# Designing a minibinder against an NTF2 family protein

The target is a nuclear transport factor 2 (NTF2) family protein from Bacillales: MEVLLMDNFLKSNEMVNYPSAIEVFEQALAGFRANDPLPWITLLDDDALLELPFNPPGQPKRLSGKKAILSYFESLPASIDFESFSEVFIHSLDDRDWVVAELTAKGTIQASGKTYDNRYVIVMNTSEGQIRLQRDYFNPLTAIDS

The starting binder has 71 residues: EESSEEILERVRKNKYTRMGKMILVAYIFILLKEAGKEAPISFEEGANKAKDMSNEEFEEFVKDLLDIIEQ

The two are predicted to dock like this:
Amino acid sequence: MEVLLMDNFLKSNEMVNYPSAIEVFEQALAGFRANDPLPWITLLDDDALLELPFNPPGQPKRLSGKKAILSYFESLPASIDFESFSEVFIHSLDDRDWVVAELTAKGTIQASGKTYDNRYVIVMNTSEGQIRLQRDYFNPLTAIDS
Amino acid sequence: EESSEEILERVRKNKYTRMGKMILVAYIFILLKEAGKEAPISFEEGANKAKDMSNEEFEEFVKDLLDIIEQ
């Protein structure tokens, strides 16, 4: 009876054998800090939406589906060699499946050798530990050099 | 839809970062799945193998994966 009640509690209260959006964001970030995108790739839902509201004209502001997201990010890493992610502030929300985070990403623009240095606000929504929405706000003026 | 030849041309023209190689492998595995094809390794094994390849090795590996799509 106690085991059954605990199981029901976990299912009803936390929904509950999957990570929160904070935990998902932290797993993805830990991967990127180790120069490893696989945690993030694995956490993307097949139907995930990536929004880039401040992408400059001529660049996509929305990418629908994991396939489109990976195709886009494949070309971006070819332009920028990311070296660090710092000044990370993670803000919990009332809904455990939502997170807002701030971070600074630094690296080297591969074609020019120039420093890349950008400040991000990232909004993420997850469903059962899979990323359904990622919205990256960044300074587009630094993206022009990339 | 980007063709296998277009993907391979991009690999020939560009120097890929470690992460870029892994992401391209993951993208190609989605294409394999859409084509109803299977590679002899998982996407994770393929991406981890690719990350440390030379540019020449990476081009060959990508070609081998894309050839499976064309079967």
């Amino acid at each position: 009876m106690e085991v059954l009640l605990m199981d029901n509690f976990l299912k009803s209260n936390e929904m509950v054998n999957y990570p929160s959006a904070i935990e998902v964001f932290e797993q993805a970030l830990a991967g990127f800090r180790a120069n490893d995108p696989l945690p993030w790739i694995t956490l993307l839902d097949d139907d995930a939406l990536l929004e880039l509201p401040f992408n400059p004209p001529g660049q996509p502001k929305r990418l629908s589906g994991k396939k489109a997201i990976l195709s886009y990010f494949e070309s971006l890493p070819a332009s920028i060699d990311f070296e660090s992610f710092s000044e990370v502030f993670i803000h919990s929300l009332d809904d455990r499946d939502w997170v807002v985070a701030e971070l600074t990403a630094k690296g080297t623009i591969q074609a020019s050798g120039k420093t890349y240095d950008n400040r991000y606000v990232i909004v993420m929504n997850t469903s059962e530990g899979q990323i359904r929405l990622q919205r990256d706000y960044f300074n587009p003026l630094t993206a022009i050099d990339s | 839809e980007e063709s296998s030849e277009e993907i391979l041309e991009r690999v020939r023209k560009n120097k890929y970062t470690r992460m870029g190689k892994m992401i391209l492998v993951a993208y190609i595995f989605i294409l394999l799945k859409e084509a109803g094809k299977e590679a002899p390794i998982s996407f994770e094994e393929g991406a981890n193998k690719a990350k440390d390849m030379s540019n020449e090795e990476f081009e060959e590996f990508v070609k081998d994966l894309l050839d499976i799509i064309e079967q």

The target site combines a hydrophobic patch (Phe32, Pro37, Leu38, Ile41, Leu70, Phe73) with charged residues including Asp46, Lys66, Lys67, Glu74 and Asp81. The binder lays its second helix across it, flanked by its first and third helices.

All structures and binding effects here are computed, not measured. Mutations are always in the binder, and each variant is compared with the parent sequence, the best design so far.

## Variant 1

Q: What do Leu24Ile, Glu44His and Ala47Arg do?

A: They make a far poorer predicted binder. Arg47 trades alanine's contact with target Leu38 for a salt bridge to target Asp36, while positions 24 and 44 keep their partners. Binder Met22 also loses target Leu38, so the new ion pair may come at the expense of hydrophobic packing.

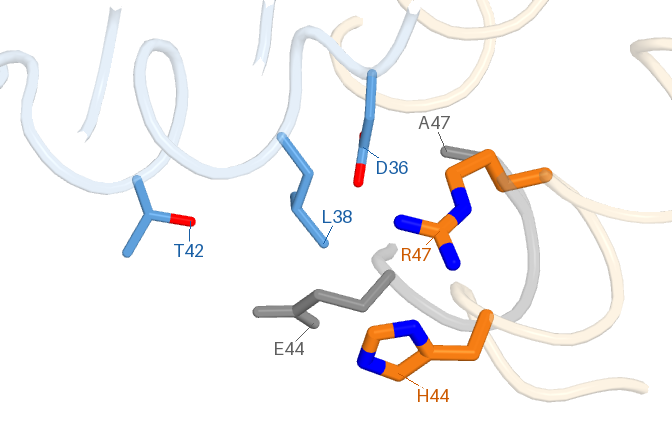
Ala47Arg and Glu44His near target Asp36, Leu38 and Thr42, with old side chains gray, new ones orange and target residues blue. In every panel, a dashed line is a polar contact in that particular model; the text goes by what most predictions agree on, which may be fewer bonds.

## Variant 2

Q: How do Gly20Arg, Ile30Glu and Glu59Ala fare?

A: This is a better predicted binder and becomes the parent sequence. Where glycine hardly reached the target, Arg20 hydrogen-bonds to the backbone of its Glu74. Glu30 stays against target Lys66 and Lys67, whose charges plausibly suit it despite the target's nearby Asp46. That aspartate gains a salt bridge from binder Lys33. Position 59 lies outside the interface.

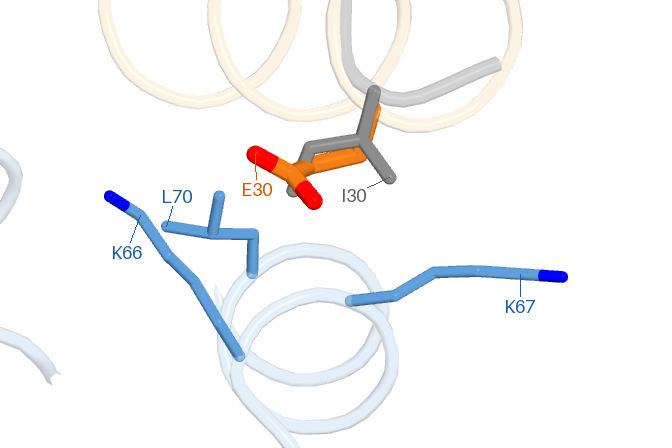
Ile30Glu beside target Lys66, Lys67 and Leu70.

## Variant 3

Q: What follows from Arg18Pro, Met22Gln, Glu34Asp and Glu70Asp?

A: Predicted binding is about the same, and the parent sequence stays. Gln22 keeps target Pro37 but loses Leu38, and the shorter Asp34 still pairs with target Lys67. Positions 18 and 70 had little or no target contact to lose.

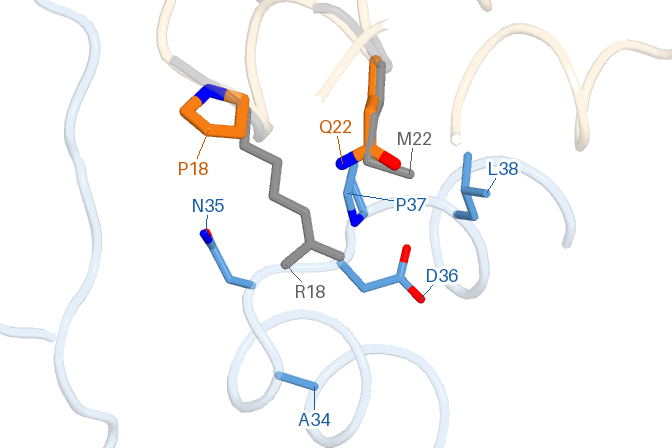
Met22Gln and Arg18Pro near target Asn35, Pro37 and Leu38.

## Variant 4

Q: What about Glu2Tyr, Arg10Trp, Ile23Asn and Ala26Ile?

A: The result is a far poorer predicted binder, with no reliable placement on the target. In the parent sequence, Ile23 nestles among target Pro37, Leu70, Phe73 and Glu74, a largely greasy setting for asparagine. Trp10 cannot replace arginine's salt bridge to target Glu74, and Ile26 may crowd target Ile41.

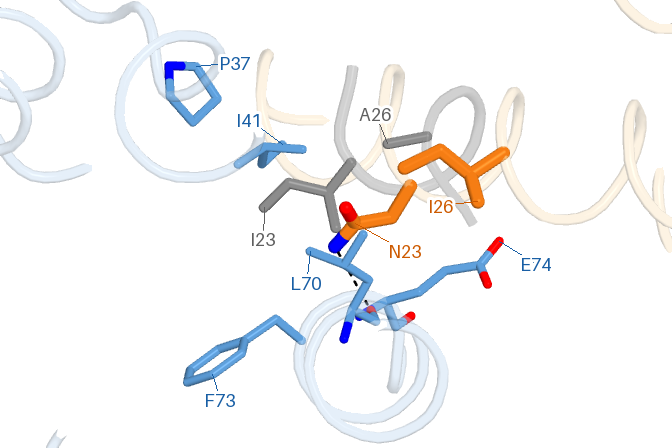
Ile23Asn and Ala26Ile with target Pro37, Ile41, Leu70 and Phe73.

## Variant 5

Q: How do Glu1Gln, Arg10Leu, Leu24Tyr and Glu30Ala compare?

A: Together they give a far poorer predicted binder. Gln1 and Leu10 give up salt bridges to target Lys67 and Glu74, respectively, and Ala30 no longer reaches target Lys66. Tyr24 still touches target Glu74. Lost charge pairing is a plausible cause.

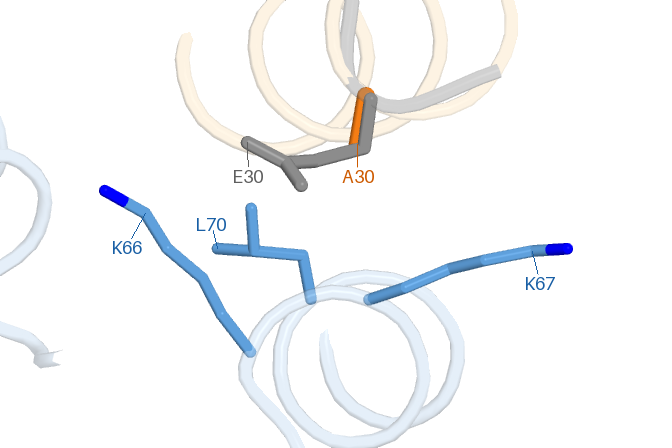
Glu30Ala beside target Lys66, Lys67 and Leu70.

## Variant 6

Q: What happens with Arg18Glu, Ile23Val and Tyr27Trp?

A: The variant is a poorer predicted binder. Val23 and Trp27 keep their predecessors' partners, and position 18 still only grazes target Asn35, so these contacts do not explain the drop. Elsewhere, binder Glu1 loses its salt bridge to target Lys67, and binder Tyr16 its hydrogen bond to target Glu74.

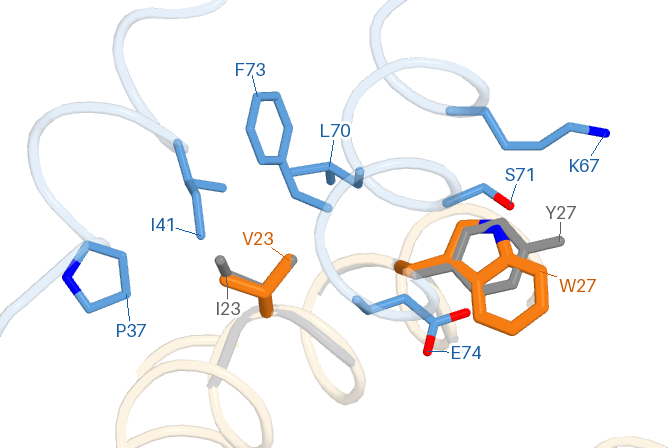
Ile23Val and Tyr27Trp with target Pro37, Lys67, Leu70 and Glu74.

## Variant 7

Q: What do Arg10Lys, Met19Val, Glu30Arg and Leu31Ala bring?

A: They yield a far poorer predicted binder. Lys10 preserves the salt bridge to target Glu74, but the shorter Val19 loses target Phe32. Arg30 pairs with target Asp46, yet brings positive charge beside target Lys67, which may offset that gain. Position 31 remains marginal.

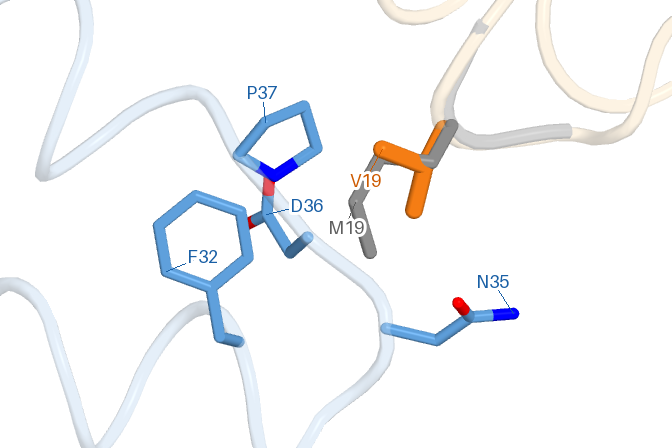
Met19Val near target Phe32, Asn35 and Pro37.

## Variant 8

Q: What comes of Met22Leu, Ile23Asp and Asn48Trp?

A: A far poorer predicted binder emerges, without a dependable docked position. Asp23 would bury a charge among the target's hydrophobic residues and beside its acidic Glu74. That is the likeliest culprit, though Leu22 and Trp48 also alter the surface facing target Leu38.

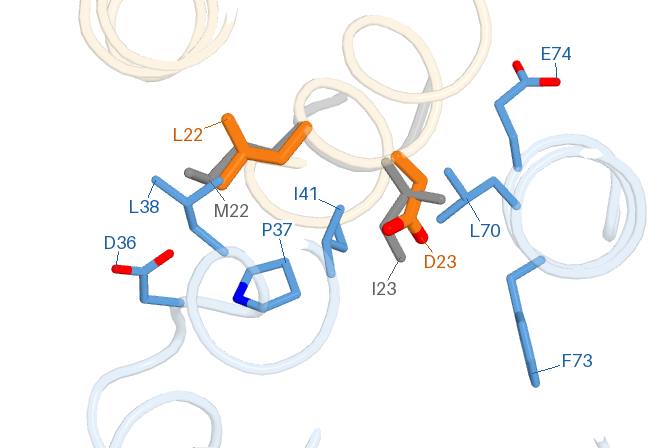
Ile23Asp and Met22Leu with target Pro37, Leu38, Leu70 and Glu74.

## Variant 9

Q: How do Thr17Asn, Leu24Ala, Leu32Met and Phe43Met fare?

A: They produce a better predicted binder, the new parent sequence. Thr17 rested against target Gln110, whereas Asn17 hydrogen-bonds to target Asp81 and the Ile80 backbone, plausibly anchoring the binder's loop. Ala24 still touches target Glu74, and Met32 has no lasting target contact. Met43 keeps target Leu38 but loses Ile41 and Thr42. No mutation can be credited alone.

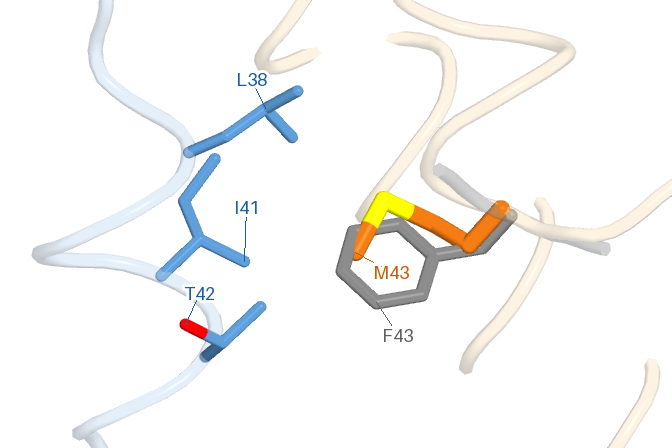
Phe43Met near target Leu38, Ile41 and Thr42.

## Variant 10

Q: What is the effect of Glu30Pro, Glu34Asp, Ala47Gln and Asn48Ser?

A: This combination is a poorer predicted binder. Pro30 loses target Lys66, only brushes Lys67 and may distort the binder's helix. Binder Lys33 loses its salt bridge to target Asp46. Asp34 keeps its ion pair, and Gln47 still meets target Leu38, though binder Met43 and Glu44 no longer do.

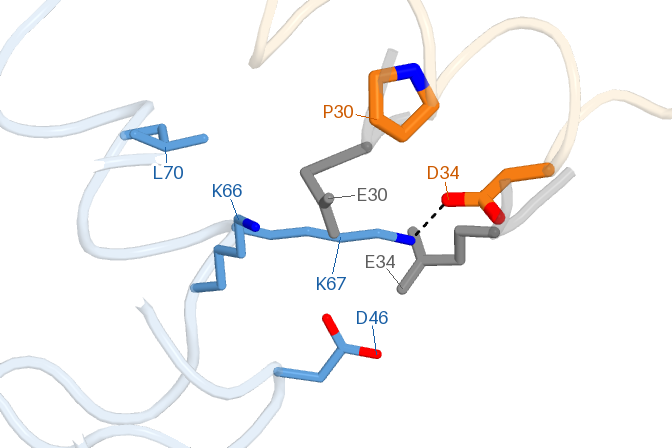
Glu30Pro and Glu34Asp near target Asp46, Lys66 and Lys67.

## Variant 11

Q: What about Val11Ala, Arg18Trp and Ala24Asp?

A: These make a far poorer predicted binder. Trp18 gains contact with target Asn35, but Asp24 sets a negative charge against target Glu74, which Ala11 no longer reaches. Repulsion may explain why binder Tyr16 also loses its hold on that glutamate.

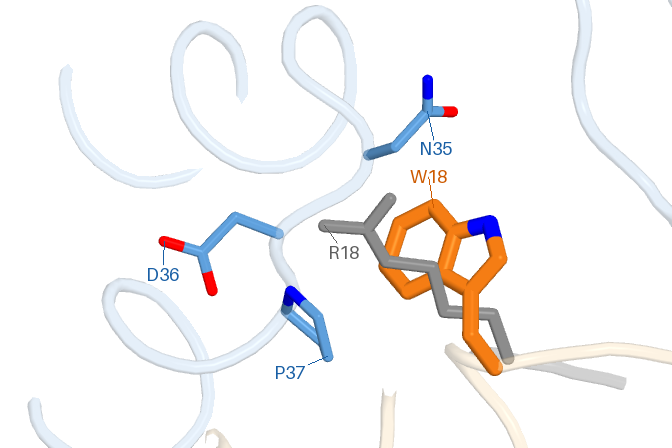
Arg18Trp near target Asn35, Asp36 and Pro37.

## Variant 12

Q: How do Glu2Gly, Arg18Tyr, Ala26Val and Tyr27Asp compare?

A: The variant is a far poorer predicted binder, and its position on the target is uncertain. Asp27 removes the ring that lay across target Lys67, Leu70 and Ser71, while Val26 adds bulk against target Ile41. Either could disrupt the fit.

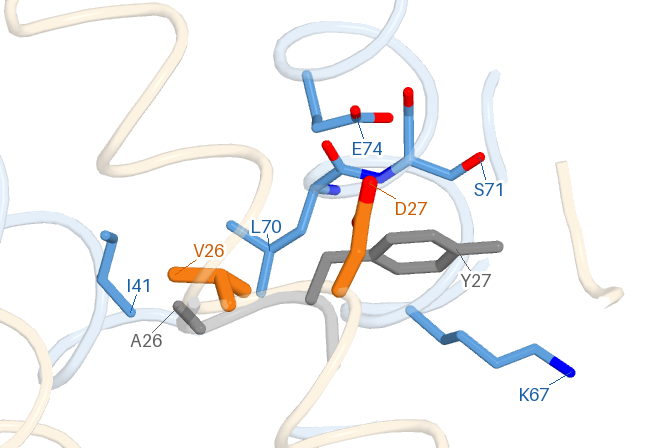
Tyr27Asp and Ala26Val, overlaid on the parent sequence's pose, near target Ile41, Lys67, Leu70 and Ser71.

## Variant 13

Q: What follows from Glu2Arg, Ile23Pro, Tyr27Arg and Met43Phe?

A: The outcome is a far poorer predicted binder with no trustworthy modelled complex. Pro23 probably disturbs the helix at the center of the interface, and Arg27 would face the like-charged target Lys67. Phe43 is a weaker suspect, since earlier parent sequences carry it.

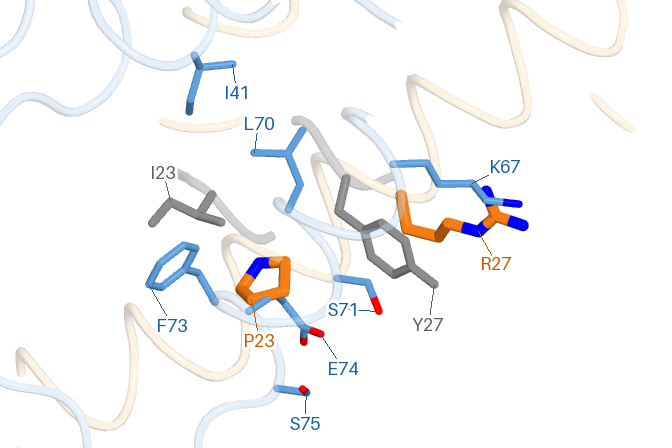
Ile23Pro and Tyr27Arg, overlaid on the parent sequence's pose, near target Lys67, Leu70, Phe73 and Glu74.

## Variant 14

Q: What do Tyr16Asp, Arg20Glu and Glu44Arg do?

A: They give a poorer predicted binder. Positions 16 and 20 both abandon target Glu74, as might be expected of acids. Asp16's backbone instead bonds to target Gln110, and Glu20 to target Ser79, apparently without making up the loss. Arg44 keeps target Leu38 but loses Thr42.

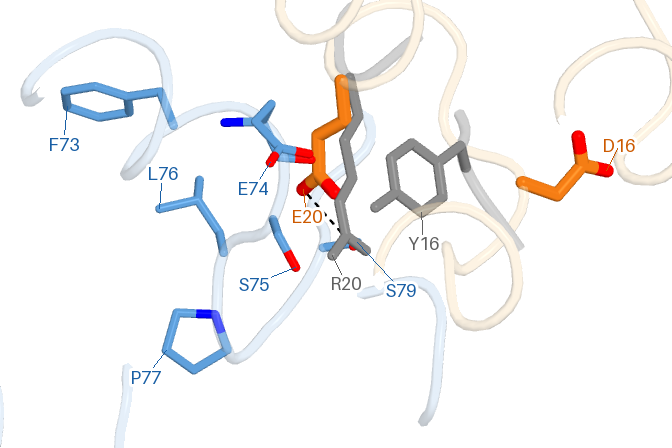
Arg20Glu and Tyr16Asp near target Glu74, Leu76 and Ser79.

## Variant 15

Q: What happens with Met19Lys, Arg20Gly, Tyr27Ile and Glu30His?

A: A far poorer predicted binder results. Lys19 loses target Phe32 and Asn35, and Gly20 forfeits arginine's hydrogen bonds to the target's Glu74 and Leu76 backbone. Ile27 loses target Lys67 and Ser71, and His30 loses target Lys66. The damage may be spread along the helix.

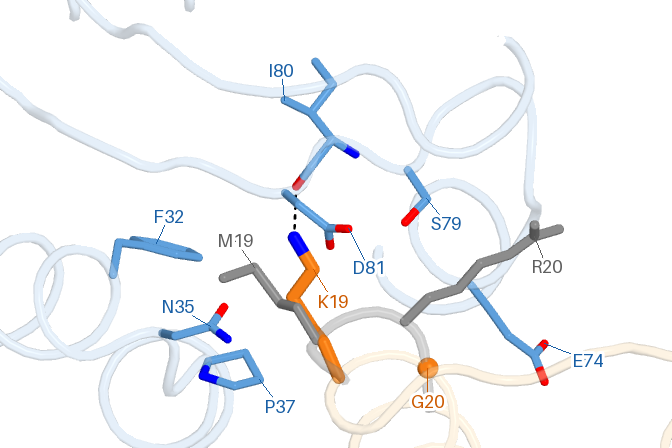
Met19Lys and Arg20Gly near target Phe32, Pro37 and Glu74.

## Variant 16

Q: How do Asn17Tyr, Met19Leu and Met43Tyr fare?

A: The variant is a poorer predicted binder. Tyr17 exchanges the hydrogen bonds to target Ile80 and Asp81 for contact with Gln110, and Leu19 swaps target Phe32 for Asp36. These losses seem to outweigh Tyr43's added contact with target Ile41 and hydrogen bond to Thr42.

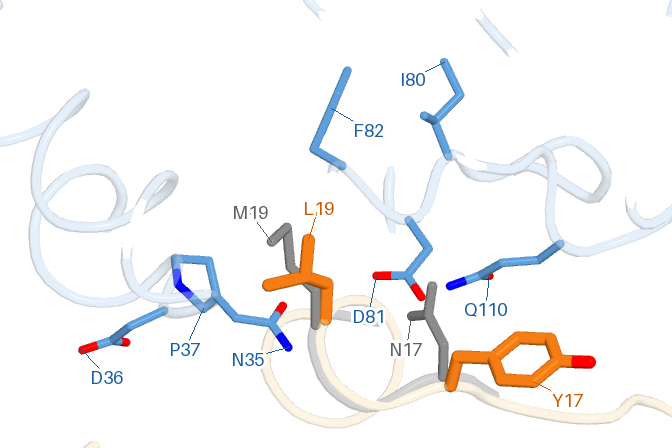
Met19Leu and Asn17Tyr near target Pro37, Ile80, Asp81 and Gln110.

## The final design

Variant 9 is the best overall, a far better predicted binder than the start, with a confidently modelled interface. It carries Gly20Arg, Ile30Glu and Glu59Ala from variant 2, plus Thr17Asn, Leu24Ala, Leu32Met and Phe43Met.

Its sequence is: EESSEEILERVRKNKYNRMRKMIAVAYIFELMKEAGKEAPISMEEGANKAKDMSNEEFAEFVKDLLDIIEQ

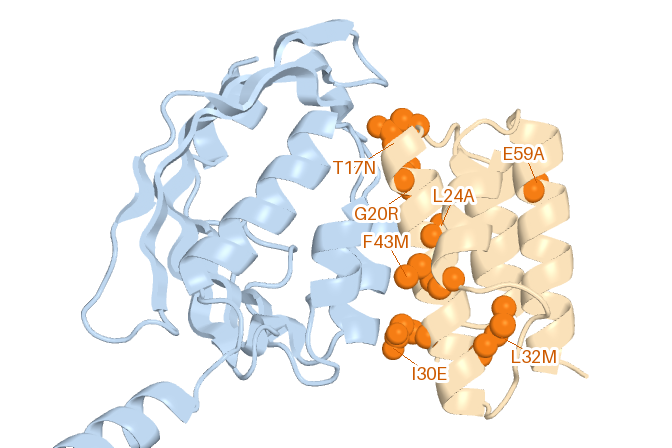
The final complex, with the target pale blue, the binder pale orange and side chains changed from the start as orange spheres.

## What this target wants

Because mutations come in groups, each preference is an inference. The predictions favor a hydrophobic core on the binder's second helix: Ile23 against target Pro37, Leu70 and Phe73, Met19 reaching target Phe32, small Ala26 against target Ile41, and aromatic Tyr27 across target Lys67, Leu70 and Ser71. Binder Met22, Met43 and Ala47 cover target Leu38.

Around that core, they favor complementary polar groups. Binder Arg10, Tyr16 and Arg20 engage target Glu74, and binder Asn17 bonds to target Ile80 and Asp81. Binder acids at 30 and 34 face the target's lysines, while binder Lys33 pairs with target Asp46.

They disfavor polar or charged residues at binder position 23, charge at 19 or 27, added bulk at 26, proline at 23 or 30, and acids at 16, 20 or 24 near target Glu74. A new salt bridge alone does not ensure a better predicted binder, especially when existing packing is lost.